Target, an acylphosphatase from Spirochaetota: MISRLYNFRGYVQNVGFRSFVRNIVTQYGITGWVQNMSDGSVSALFEGEKSNIDNAIAKIVNGNGIVEVTDFVVVEEKYLQQRCFKSFFIKF

Starting binder, a nanobody numbered sequentially along its chain: QVQLVESGGGLVQAGGSLRLSCAASGSIDSKYAFGWYRQAPGKQRDFLAVINYYGLTYYADSVKGRFTISRDNAKNTAYLQMNSLKVEDTAVYYCAALASFSPTSTYWGQGTQVTVSS

Structure prediction before any mutation:
Amino acid sequence: MISRLYNFRGYVQNVGFRSFVRNIVTQYGITGWVQNMSDGSVSALFEGEKSNIDNAIAKIVNGNGIVEVTDFVVVEEKYLQQRCFKSFFIKF
Amino acid sequence: QVQLVESGGGLVQAGGSLRLSCAASGSIDSKYAFGWYRQAPGKQRDFLAVINYYGLTYYADSVKGRFTISRDNAKNTAYLQMNSLKVEDTAVYYCAALASFSPTSTYWGQGTQVTVSS
């Protein structure tokens, strides 16, 4: 199990992106958080199996016709023995 | 309705190269992402690579540097260039089209077998 921190760029603020991310990642049993950043980007921390995180990212980068991801980076990755978060939540 | 047809699979020696194609047809929205996945017998289907409409790519660590995904939007076709093939790359390879407007909107091809011999 891993923890992976992403930073997403594009049309990702004020377009429902955080809810879009939450809806996708909960289908894959991912816990953690997603947060708007002051520079217009969105950061998200994902805890889960690597394959499930990769599948979720594939859907997230596709967008939904309003949300458009044009770039992202993996900021940090760690191995976990157990989750730090019980759910996936929107962080303010 | 979207249909996907993979081609380019086959038998190849370790160290060799192979190029897969995935042609999409049917009622396609212009902004689908394409993905490549593979499944060895008795294993789960593994993510390999994705490319969105704008050309943003993401790769699984196991294939980064060896596999390259690309797309031709005019042809609604995605490609997977596979270099430095290893025996552990032996699997059925699946193309996926990832539509964003429905939870059931992932379309899968039928798969193409890739067999890497030592």

The nanobody sits against a target helix bearing D54, I57, A58, V61 and N62, and against neighbouring strands bearing R4 and E68 through F72. All structures and binding effects here are computed, and none is measured. Mutations are always in the binder, and each mutant is built from and compared with the running best.

What does L56F+Y58A do in CDR2? L56 rests on target V61, D71 and F72, while Y58 hydrogen-bonds to target R4, Y6 and D54 and lies against I57 and F72. Predicted affinity falls sharply. No reliable pose emerges. Alanine may leave a hole or phenylalanine may crowd the strand, and the two effects cannot be separated.

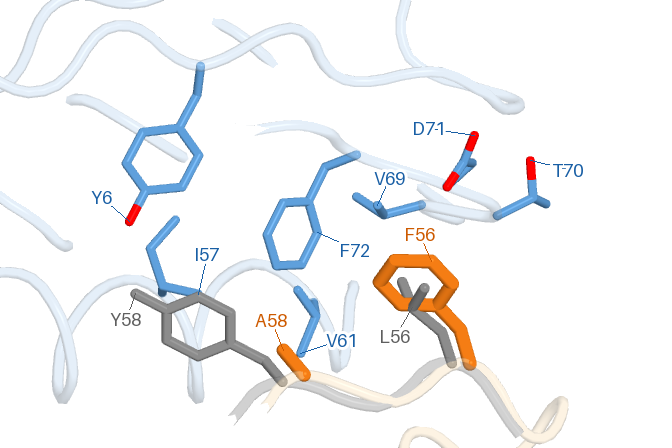
L56F+Y58A near target Y6, I57, V61 and F72, with old side chains gray, new ones orange and target residues blue. Here and below, any dashes link polar atoms that lie close in one sampled model; the text goes by what most predictions agree on, which may be fewer bonds.

How does L56G+S100G fare, given those same L56 contacts and CDR3's S100 lying against target N64? Predicted affinity holds about level. The glycines only graze target F72 and N62, while binder Y58 gains packing on target Y6. The leucine's bulk seems dispensable here.

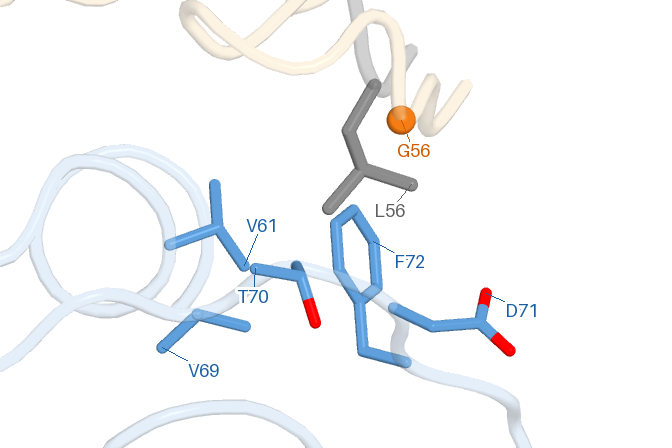
L56G beside target V61, D71 and F72.

What about Y32N, at a CDR1 tyrosine that only brushes target N62? It is predicted to strengthen binding greatly and becomes the running best. Asparagine touches just as little, but binder V50 and L56 gain packing on target V61 and V69, and binder T106 hydrogen-bonds to target K59. The effect is probably indirect, perhaps through better seating of the loops.

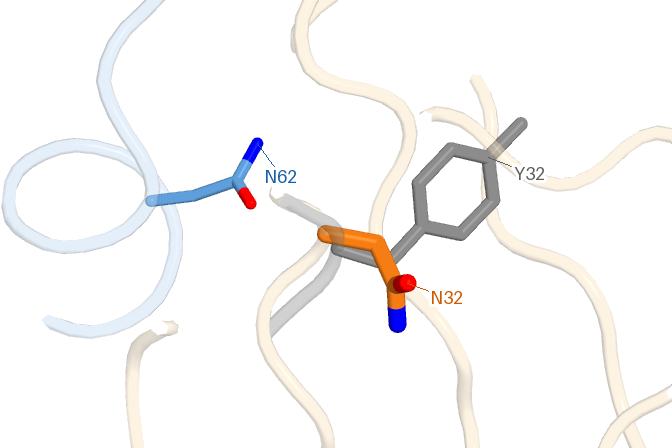
Y32N beside target N62.

What follows from Y58H, at the tyrosine linking target R4, Y6 and D54? The mutant outperforms in silico and is carried forward. Histidine keeps the D54 hydrogen bond and the packing on D54, I57 and F72, but loses the bonds to R4 and Y6. Binder N52 gains packing on target V61, and binder D61 loses a salt bridge to target R4. A smaller ring may settle more easily, though the contacts do not clearly explain the gain.

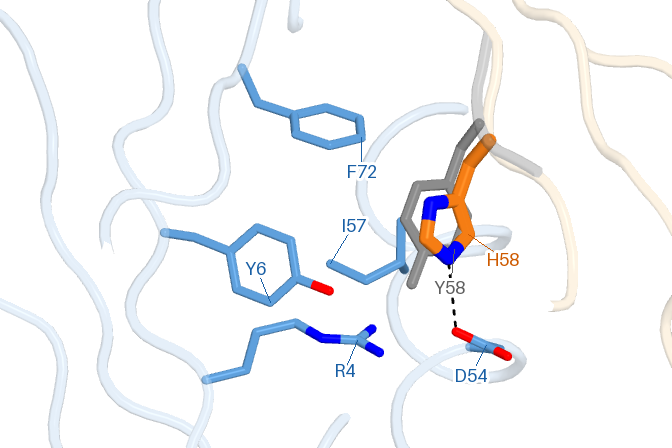
Y58H among target R4, Y6, D54, I57 and F72.

Can I28T+F101A matter, when neither I28 in CDR1 nor F101 in CDR3 touches the target steadily? Predicted affinity rises, and both mutations are kept. T28 still makes no steady contact, but A101 nestles against target F20 and I24. A small side chain may let CDR3 approach this hydrophobic patch, although neither mutation is tested alone.

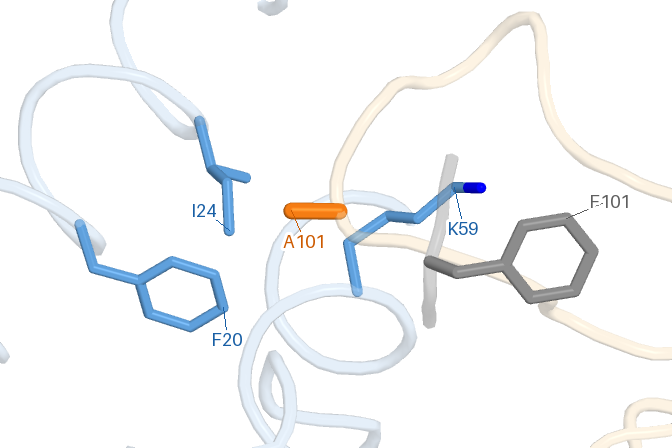
F101A near target F20, I24 and K59, with the old binder laid onto the new pose.

How does A33V+Y54F compare? CDR1's A33 meets target N62 through packing and a backbone hydrogen bond, and CDR2's Y54 hydrogen-bonds to target E68. The pair is predicted to destabilize the complex severely. V33 keeps its bond and also touches target V61, while F54 lies on target E68 and T70 without a hydroxyl to donate. The binder's V50 and T106 lose their contacts with target V61 and K59. Crowding by valine, the missing hydroxyl, or both could be responsible.

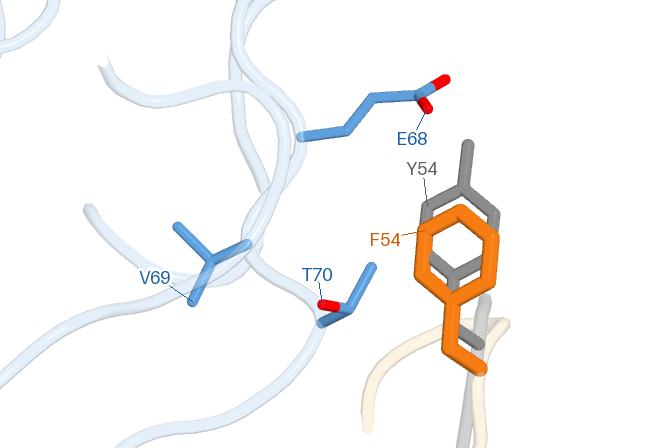
Y54F beside target E68, V69 and T70.

And Y54P alone, at that same partner of target E68? It is disfavored by the calculation. Proline hardly reaches E68, so the cost likely reflects lost packing and hydrogen bonding, perhaps with strain in the loop.

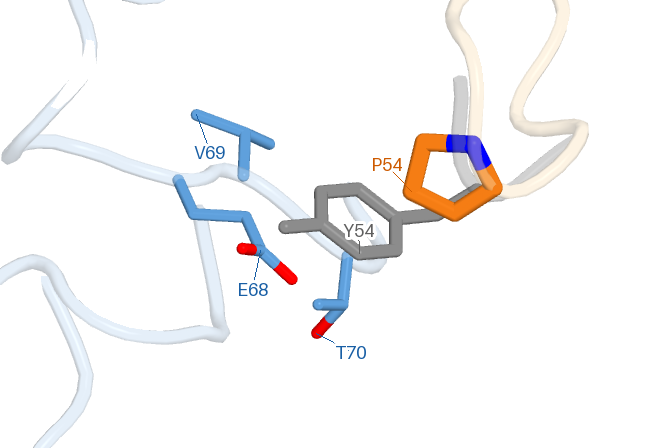
Y54P beside target E68, V69 and T70.

What happens with K31R+L56N? CDR1's K31 forms a salt bridge with target E68, and L56 covers target V61, V69, D71 and F72. The calculation shows little change, so the running best stays. Arginine loses the bridge and binder T106 loses its bond to target K59, but asparagine hydrogen-bonds to the side chain and backbone of target D71, and binder H58 gains target R4 and Y6. Gains and losses may cancel.

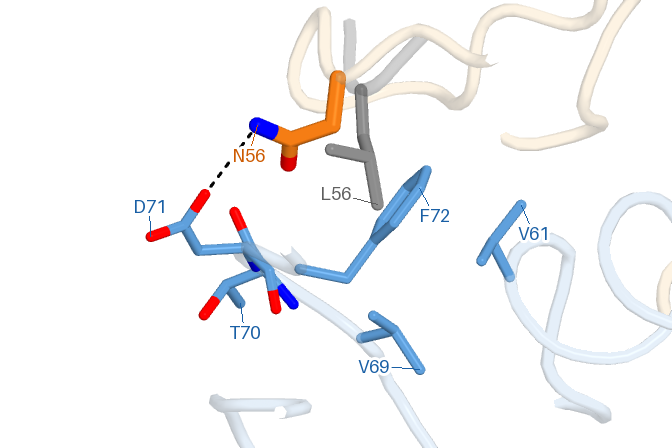
L56N beside target V61, D71 and F72.

What is the effect of V50H, at a CDR2 valine resting on target A58 and V61? Predicted affinity drops steeply. The mutant has no dependable pose, plausibly because a larger, polar ring cannot fit this close hydrophobic contact.

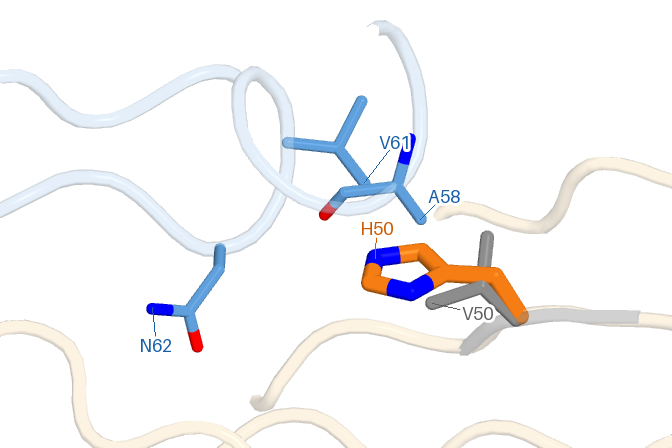
V50H near target A58, V61 and N62, with the mutant laid onto the earlier design's pose.

Where does K31H+S102E lead? K31 pairs with target E68, and CDR3's S102 makes a backbone hydrogen bond with target K59. The mutant underperforms in silico. Histidine loses the salt bridge, and glutamate scarcely touches K59 despite its opposite charge. Either loss may count, though K31R+L56N gives up the same bridge without a net penalty.

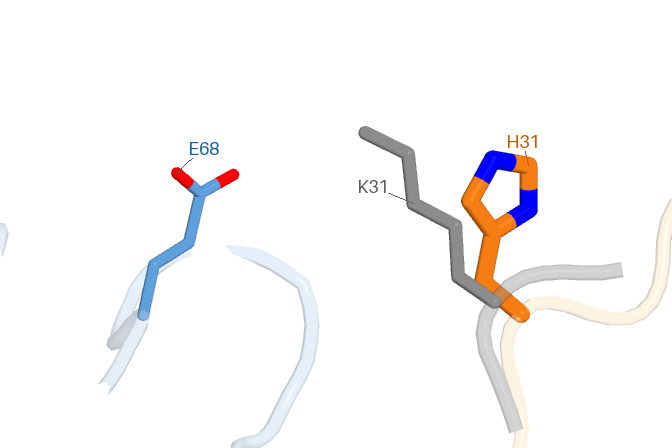
K31H beside target E68.

How about N52I+T106S? CDR2's N52 hydrogen-bonds to the backbone of target V61 and V69, and CDR3's T106 to target K59. This is predicted to weaken binding greatly. Isoleucine lies against target V61 and F72, but its side chain cannot hydrogen-bond. Serine barely reaches K59, and binder L56 slips off target V61 and V69. Leaving the target backbone without a partner is a likely cost, though it is not isolated.

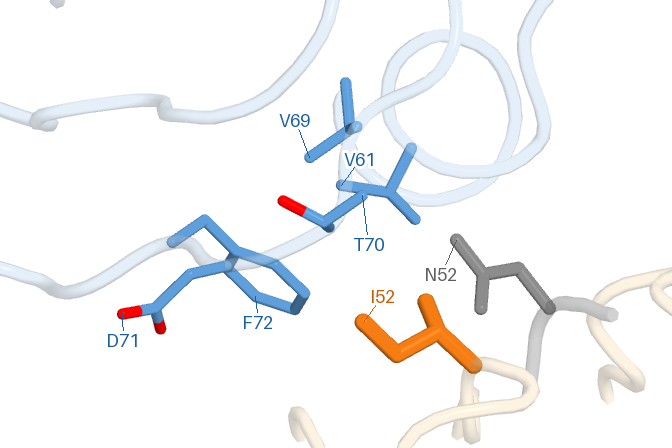
N52I beside target V61, V69 and F72.

What does S100G+T106D bring, when both old residues hydrogen-bond to target K59, S100 through backbone? It is predicted to stabilize the complex and becomes the running best. G100 keeps its bond, D106 packs against K59 and forms a salt bridge, and binder A99 adds another backbone bond to it. Charge pairing is a plausible reason, and glycine's flexibility may help the loop close around the lysine.

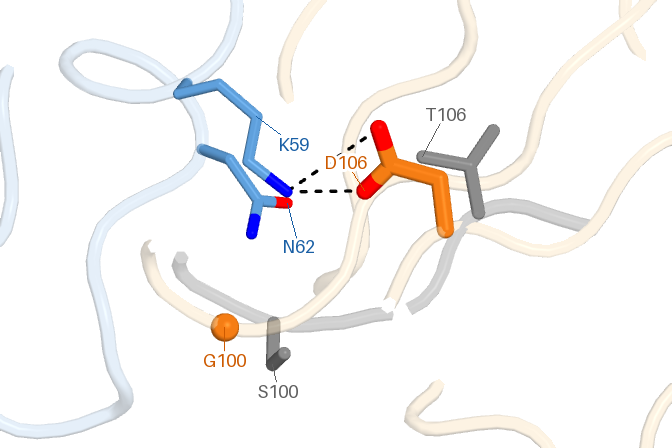
S100G+T106D beside target K59 and N62.

What if H58Y+A101F restores two starting residues? H58 contacts target D54, I57 and F72, while A101 touches target I24 and makes a backbone hydrogen bond with target Q27. Predicted affinity is essentially unchanged, and neither is kept. Tyrosine regains its bonds to target R4 and Y6, and phenylalanine trades the Q27 bond for packing across target F20, N23 and I24. Any advantage of the smaller residues therefore seems to depend on context.

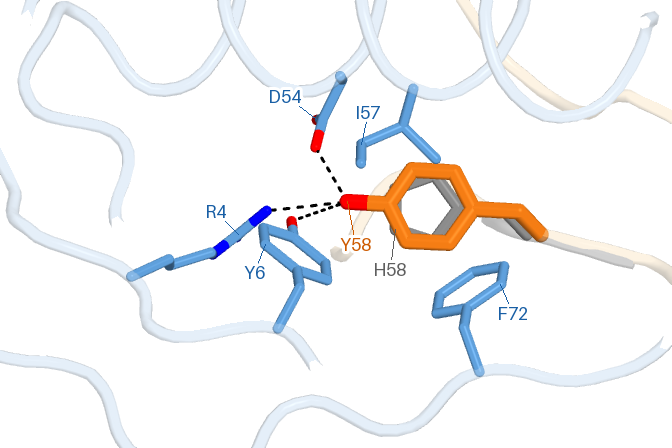
H58Y among target R4, Y6, D54, I57 and F72.

How does H58L+D106Y behave, with H58 hydrogen-bonded to target D54 and D106 paired with target K59? The calculation strongly disfavors it. No trustworthy pose is found. Leucine cannot supply the hydrogen bond, and tyrosine replaces a compact charge with a bulky neutral ring, so either could be at fault.

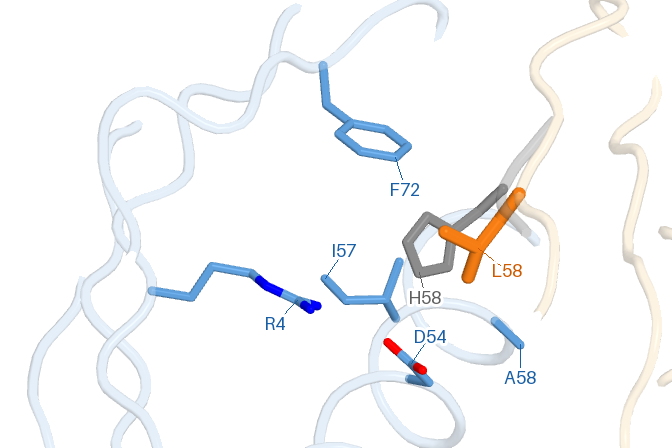
H58L among target R4, D54, I57, A58 and F72.

What comes of T57P+L98M? CDR2's T57 skims target F72, and CDR3's L98 lies on target A58 and N62, with a backbone hydrogen bond to N62. The mutant performs about equally in silico and is not adopted. Proline stays peripheral, and methionine keeps the packing without the bond. Binder Y37 gains a hydrogen bond to target N55, perhaps offsetting some lost CDR2 packing.

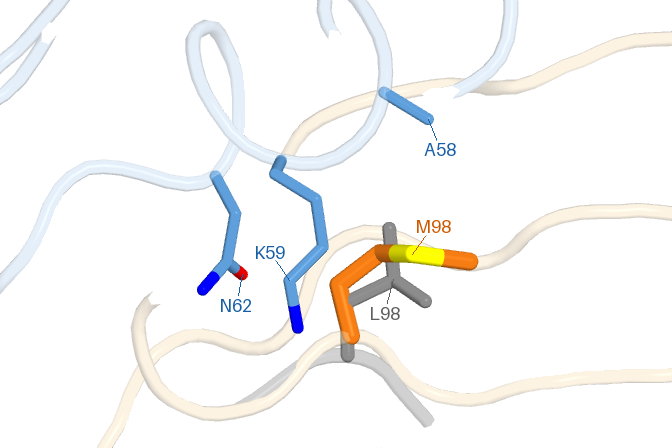
L98M beside target A58, K59 and N62.

And H58L+A101T, where H58 bonds to target D54 and A101 meets target I24 and Q27? Predicted binding stays much the same, as does the running best. Leucine loses D54 but still covers target I57 and F72, and threonine keeps alanine's contacts while adding target F20. Packing may thus matter more than hydrogen bonding at binder position 58, which makes D106Y the likelier culprit in H58L+D106Y.

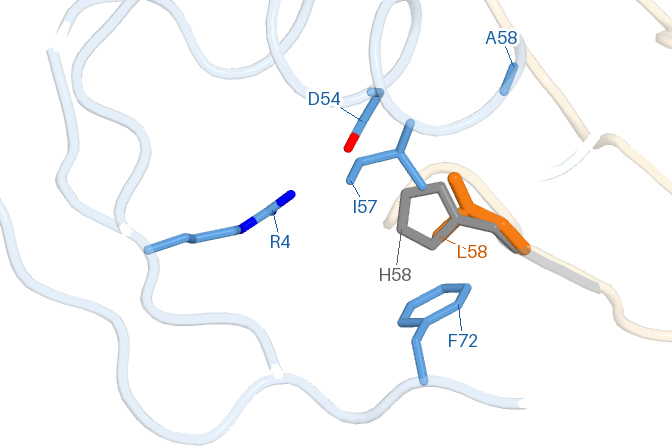
H58L among target R4, D54, I57, A58 and F72.

The best design overall carries I28T+Y32N+Y58H+S100G+F101A+T106D and far outperforms the start in silico, with a confidently predicted interface: QVQLVESGGGLVQAGGSLRLSCAASGSTDSKNAFGWYRQAPGKQRDFLAVINYYGLTHYADSVKGRFTISRDNAKNTAYLQMNSLKVEDTAVYYCAALAGASPTSDYWGQGTQVTVSS

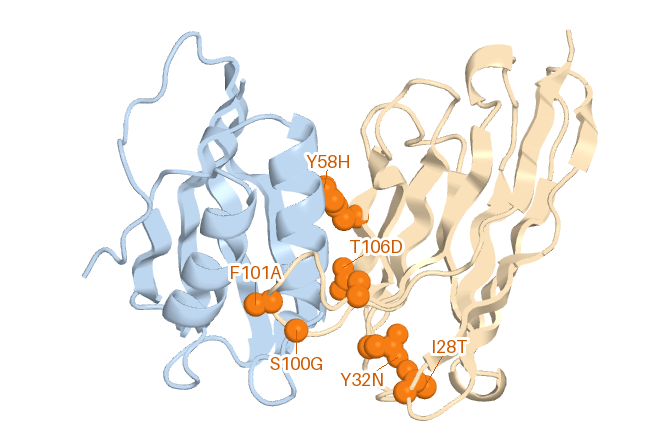
The whole final complex, target pale blue and binder pale orange, with side chains that differ from the start as orange spheres.

Against this target, the predictions favor a compact hydrophobic residue at binder position 50 over target A58 and V61, and asparagine at 52 to bond with the backbone of target V61 and V69. They favor tyrosine at binder 54 for target E68, and a side chain at 58 large enough to cover target I57 and F72, whether histidine, tyrosine or leucine. In CDR3, they favor aspartate at 106 and a ring of backbone hydrogen bonds around target K59. In CDR1, asparagine at 32 gives the largest predicted gain despite hardly touching the target. Binder positions 56, 57, 98 and 101 appear more tolerant.

The calculations argue against histidine at binder position 50 and proline at 54. With less certainty, because these mutations come in pairs, they also argue against enlarging A33, shrinking position 58 to alanine, or removing the polar partners of the target at 52, 54 and 106.